# Fitting a nanobody to the helices and strand edge of an ABM domain

A surface rich in alanine, glycine, serine and threonine gives a binder few large side chains to grip. Much of what it offers is backbone, whose polar groups need hydrogen-bond partners when water is displaced. This site, on an ABM domain-containing protein from Actinomycetes, combines such a helical surface with a strand bearing both nonpolar and charged side chains.

Target sequence: MSEVIVVATISPKPGEEQAVRDAVLKAIPQVHDEPGCGKYALHEATGDSTDLVMIERWESTEALATHGSAPALTELGKAIGGLLAGPLDVRTFTAVPAGQDDKGAI

Starting nanobody (VHH) sequence: EVQLVESGGGLVQPGGSLTLSCAASGFAFSEYLMAWYRQAPGKKRELVAFINLVTIKAYMDSVKGRFTISRDNAKNSVYLQMNSLRAEDTAVYYCAALLEGSKEFSWGQGTLVTVSS

All structures and effects on binding are a prediction model's estimates, presumably sensible but not measured. Each step makes one or more replacements in the template, the best design so far. Numbering runs sequentially along each chain, not by an antibody scheme, and residues belong to the nanobody unless marked as the target's.

## Step 1: Y59L and L99K

Y59L in CDR2 and L99K in CDR3 together score above the starting design. Y59 forms backbone hydrogen bonds with target V90 and T92, whereas L59 only brushes them. Nearby, however, M60 settles against target T92 and K64 gains a hydrogen bond to the backbone of target V90. Position 99 grazes target S69 before and after. An adjusted fit along the strand may explain the gain, though neither replacement can be credited alone. Both enter the template.

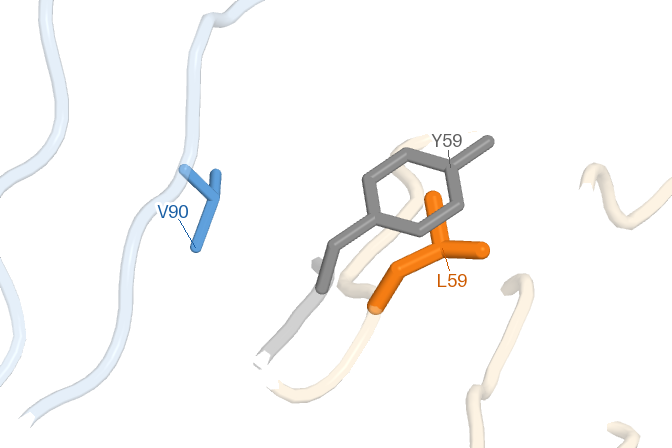
Y59L near target V90, with the old side chain gray, the new one orange and the target blue. Here and below, any dashes link polar atoms that lie close in one sampled model; only those that persist from model to model count as bonds in the text.

## Step 2: F50S, N52R and L98Y

With F50S and N52R in CDR2 and L98Y in CDR3, the design scores far below the template and is set aside. In the template, F50 covers target L64, A65 and G68, N52 hydrogen-bonds to the backbone of target G68, and L98 rests on target S69. The variant cannot be placed reliably, so its contacts are unknown. Removing a ring while enlarging two other side chains plausibly spoils the fit to the helix.

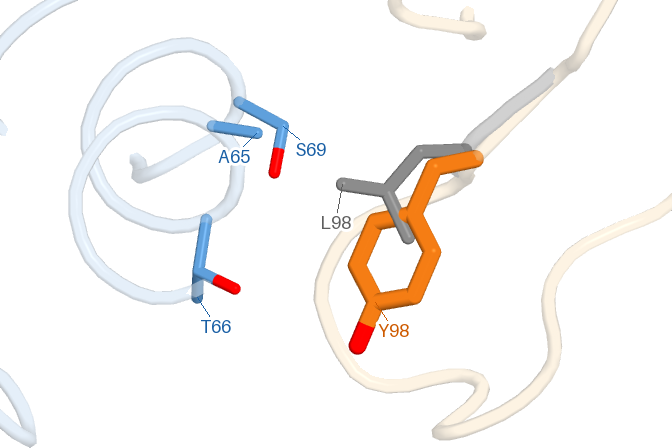
L98Y beside target A65, T66 and S69, with the variant laid onto the template's pose.

## Step 3: L53Q

The single CDR2 replacement L53Q scores above the template. Leucine lies against target T74. Glutamine keeps that contact, reaches target S69 and hydrogen-bonds to its backbone. CDR3 adjusts too: E100 trades a hydrogen bond with target T74 for contact with target P71, and G101 loses its backbone bond to target S69. Glutamine probably suits this spot because its methylene groups can pack while its amide satisfies a backbone group. Q53 is carried forward.

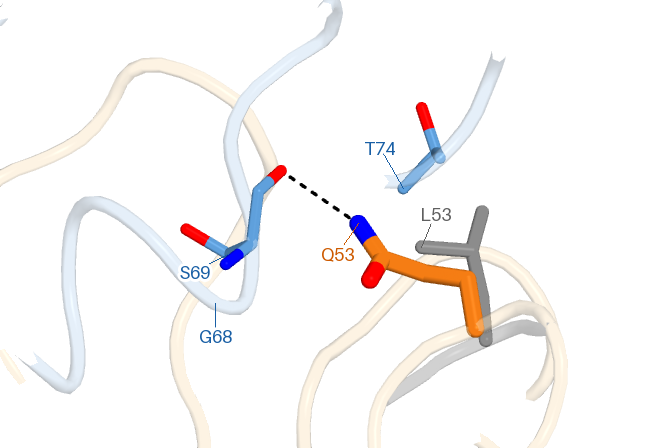
L53Q with target G68, S69 and T74.

## Step 4: E100H

E100H, in CDR3, scores about level with the template. Glutamate leans on target P71, and histidine touches both target A70 and P71, while K103 loses contact with target P35. The negative charge therefore seems dispensable, but the ring brings no clear advantage. The template keeps E100.

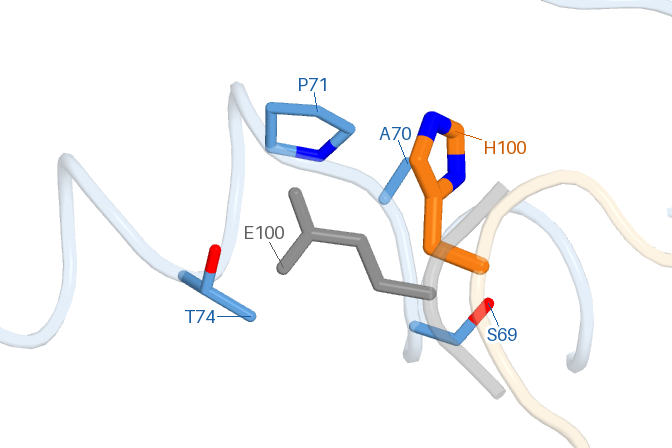
E100H with target S69, A70, P71 and T74.

## Step 5: Q53V, L59Y and E100I

Combining Q53V and L59Y in CDR2 with E100I in CDR3 gives a score far below the template's. No dependable binding pose emerges, so there are no new contacts to compare. Valine cannot reproduce the side-chain hydrogen bond from Q53 to target S69, which is one likely cost. The return of tyrosine beside the strand and the change next to target P71 may also contribute. None is kept.

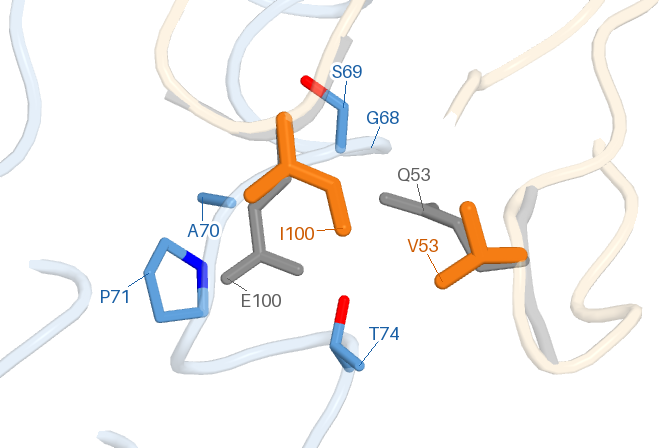
E100I and Q53V with target G68, S69, A70, P71 and T74.

## Step 6: L59Y and K103T

The pair L59Y in CDR2 and K103T in CDR3 scores below the template. Tyrosine makes a backbone hydrogen bond with target T92, which leucine only skims, but M60 loses its contact there. T103 gives up lysine's contact with target P35 and just reaches target T66. Either loss could matter, and the template stays as it is.

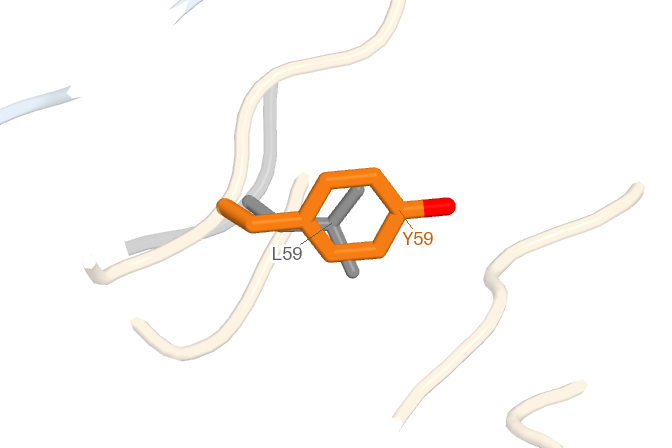
The L59Y replacement in close-up.

## Step 7: Q53D and L98H

A variant carrying Q53D in CDR2 and L98H in CDR3 scores far below the template and is dropped. Aspartate holds no steady contact where glutamine engages target S69 and T74. It is shorter and, when charged, cannot donate a side-chain hydrogen bond, which may explain the fall. H98 meets target T66 and hydrogen-bonds to target S69, where leucine simply packs. A new hydrogen bond evidently does not guarantee a better design.

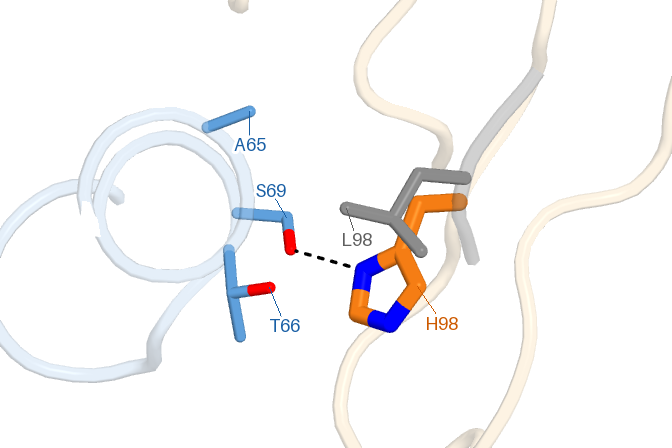
L98H with target A65, T66 and S69.

## Step 8: T55G, A58V and K103T

Together, T55G and A58V in CDR2 and K103T in CDR3 score above the template. Position 55 has no lasting target contact in either form. V58 sits against target V90 as alanine does, and T103 again exchanges contact with target P35 for a light touch on target T66.

Valine's extra methyl groups may fill the space beside the strand more fully, and glycine may ease the CDR2 turn. Since K103T also appears in the lower-scoring step 6, it does not ensure a gain, but the three effects are not separated. All three join the template.

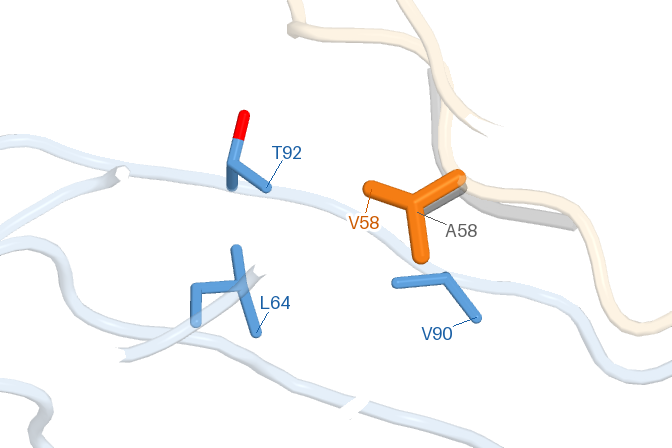
A58V with target L64, V90 and T92.

## Step 9: K57I, E100V and E104D

K57I in CDR2, with E100V and E104D in CDR3, leaves the score essentially unchanged. Position 57 remains at the fringe of target V90, and position 104 has no stable contact either way. V100 adds target A70 to the existing contact with target P71, as histidine does in step 4. These positions appear tolerant, and the replacements are not adopted.

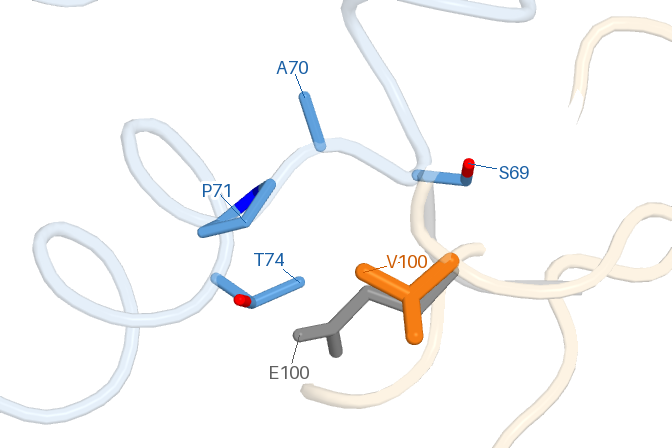
E100V with target S69, A70, P71 and T74.

## Step 10: L33I, V54T and K57S

The combination of L33I in CDR1 with V54T and K57S in CDR2 scores far below the template. I33 still meets target G68 and S69, and position 57 stays peripheral. T54 retains valine's contacts with target T74 and K78 but not target G77. Meanwhile the unchanged Q53 loses its hold on target S69 and T74. Altered branching at 33 or a hydroxyl at 54 may displace it, even though size hardly changes. The variant is discarded.

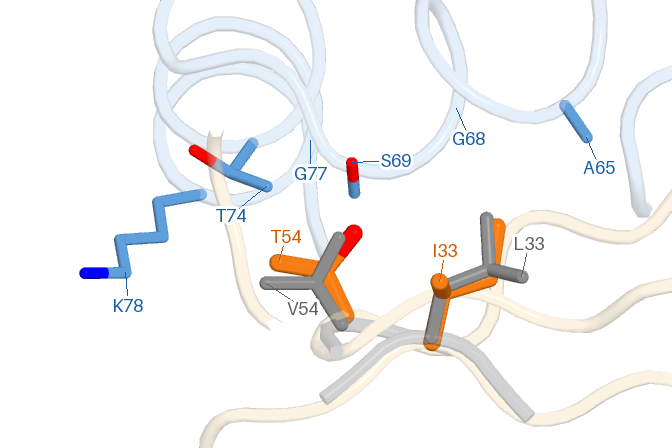
V54T and L33I with target A65, G68, S69, T74, G77 and K78.

## Step 11: N52Q, I56V and L98I

N52Q and I56V in CDR2, plus L98I in CDR3, put the score far below the template's, and none is retained. Q52 preserves the hydrogen bond to the backbone of target G68, and I98 touches target A65 as well as S69. V56 loses isoleucine's contact with target L73 and only grazes target L88. Q53 again comes away from target S69 and T74, and K64 lies close to the like charge of target R91. These chemically conservative replacements seem collectively to shift how CDR2 sits.

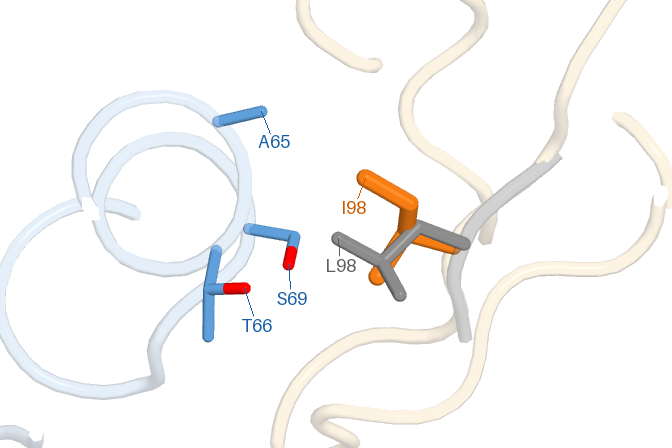
L98I with target A65, T66 and S69.

## Step 12: K57L

On its own, K57L in CDR2 scores on a par with the template. Lysine and leucine both make only marginal contact with target V90. A nonpolar side chain helps mainly when it is buried, and there is probably little to bury here. K57 stays.

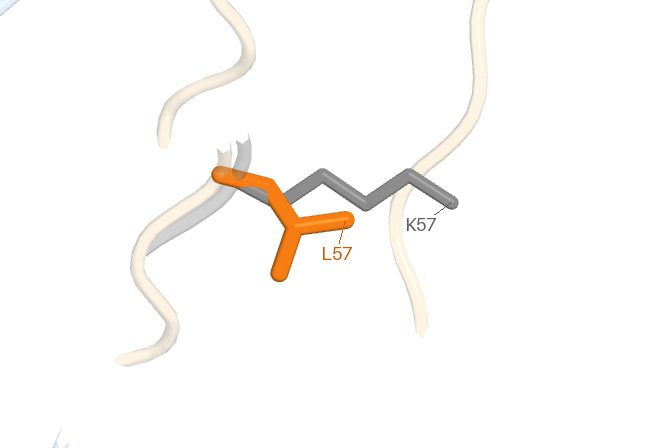
The K57L replacement in close-up.

## Step 13: S102G

The CDR3 replacement S102G makes no appreciable difference to the score. Both residues lightly touch target T66 and S69. With glycine, E100 reaches target T74 and G101 forms a backbone hydrogen bond with target S69. The contacts do not explain why these additions bring no gain, and S102 is retained.

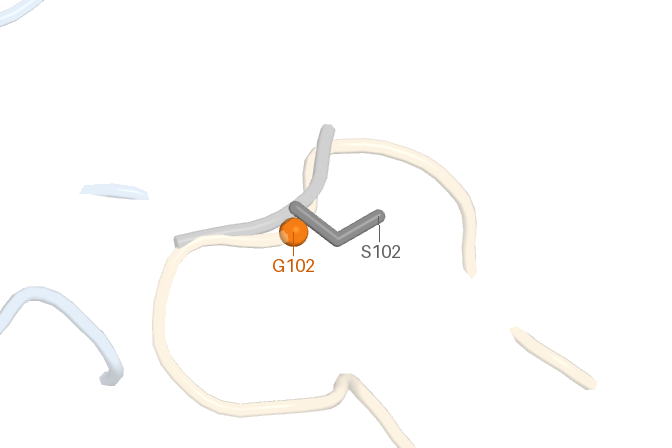
The S102G replacement in close-up.

## Step 14: F50V

F50V, in CDR2, scores far below the template. Phenylalanine spreads across target L64, A65 and G68, whereas valine scarcely reaches target A65. Because glycine has no side chain, target G68 leaves an open patch of helix that a broad ring can cover. Valine is also nonpolar, so the loss points to size and shape. F50 remains.

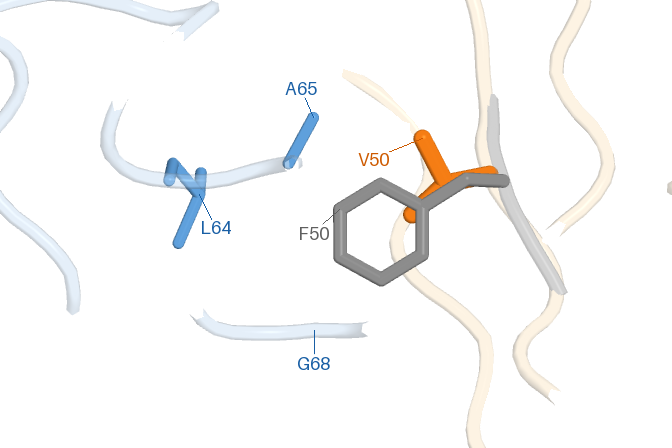
F50V with target L64, A65 and G68.

## Step 15: L33Y

With L33Y in CDR1, the score falls far below the template's. Tyrosine keeps leucine's contacts with target G68 and S69, and adds packing and a backbone hydrogen bond at target A65. Elsewhere, L47 parts from target T61 and Q53 from target S69. The larger ring seems to win local contacts at the expense of the wider fit, and the template keeps leucine.

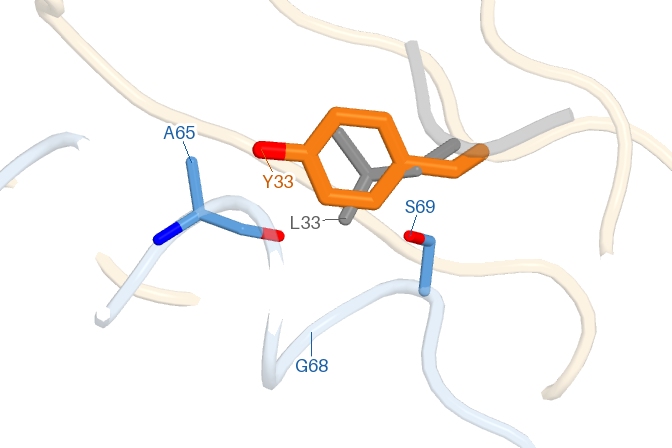
L33Y with target A65, G68 and S69.

## Step 16: V54L, L59F and L98G

Taken together, V54L and L59F in CDR2 and L98G in CDR3 score far below the template and are not kept. L54 meets target T74, G77 and K78 just as valine does, and position 59 stays in slight contact with the strand. G98 loses most of leucine's contact with target S69, and Q53 loses its hydrogen bond to that residue. A gap at 98 or crowding at 54 could be responsible, and a cost from the ring at 59 cannot be excluded.

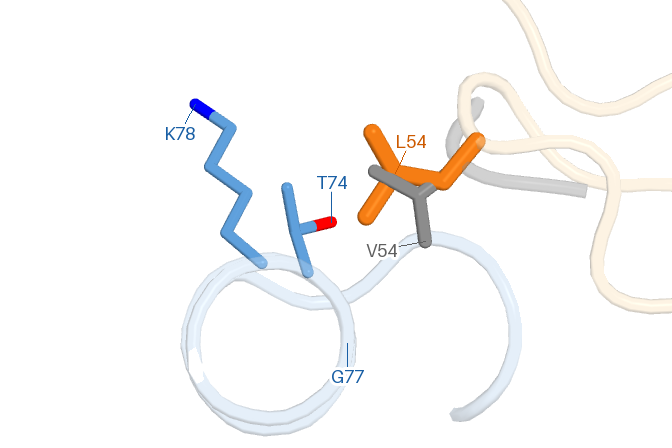
V54L with target T74, G77 and K78.

## Step 17: V54Y

The lone CDR2 replacement V54Y scores far below the template. Tyrosine touches target T74 and K78 but loses target G77, and Q53 disengages from target S69 and T74. New hydrogen bonds from E100 to target T74 and from G101 to target S69 do not compensate. Read alongside the threonine and leucine variants, this suggests that position 54 needs to be both compact and nonpolar. V54 stays.

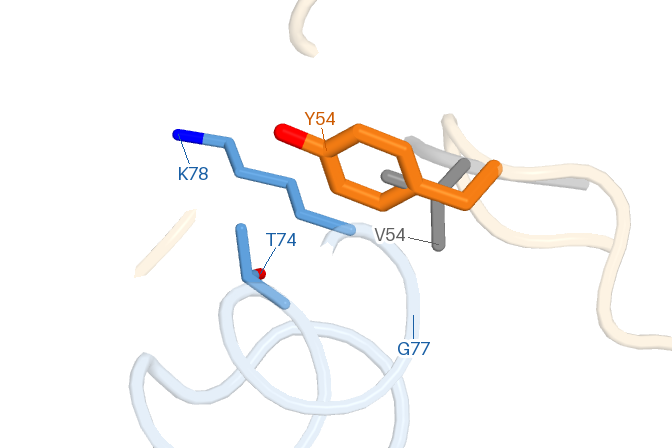
V54Y with target T74, G77 and K78.

## The design with L53Q, T55G, A58V, Y59L, L99K and K103T

The best design is the template formed in step 8, which also carries the replacements from steps 1 and 3. It scores far above the starting design, and its interface is predicted with confidence.

Final sequence: EVQLVESGGGLVQPGGSLTLSCAASGFAFSEYLMAWYRQAPGKKRELVAFINQVGIKVLMDSVKGRFTISRDNAKNSVYLQMNSLRAEDTAVYYCAALKEGSTEFSWGQGTLVTVSS

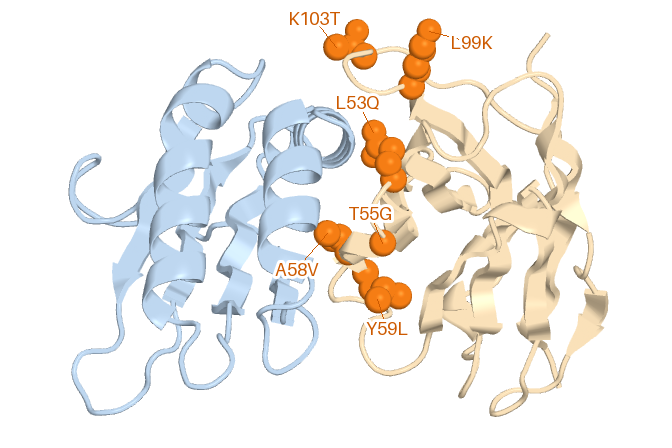
The whole final complex, with the target pale blue, the nanobody pale orange and side chains that differ from the start as orange spheres.

## What this target wants from a binder

Over the helical surface, the predictions favor closely sized nonpolar side chains: phenylalanine at 50 across target L64, A65 and G68, leucine at 33 beside target G68 and S69, and valine at 54 against target T74, G77 and K78. I56 and L98 extend this packing, although neither is tested alone. Among these residues, the amides of N52 and Q53 supply hydrogen bonds to the backbone of target G68 and S69.

Along the strand, the favored arrangement has leucine at 59, V58 against target V90 and M60 against target T92. The framework adds complementary charges, with salt bridges from D61 to target R91 and from K64 to target D89. Positions 57, 100 and 102 each accept a replacement with little predicted effect.

The predictions argue against shrinking F50, placing a bulky ring at 33 or 54, or giving up the amide at 53. Many of the largest drops coincide with loss of the hydrogen bond from Q53 to target S69, often when Q53 itself is unchanged, so a replacement should be judged by the contacts it preserves as well as those it adds.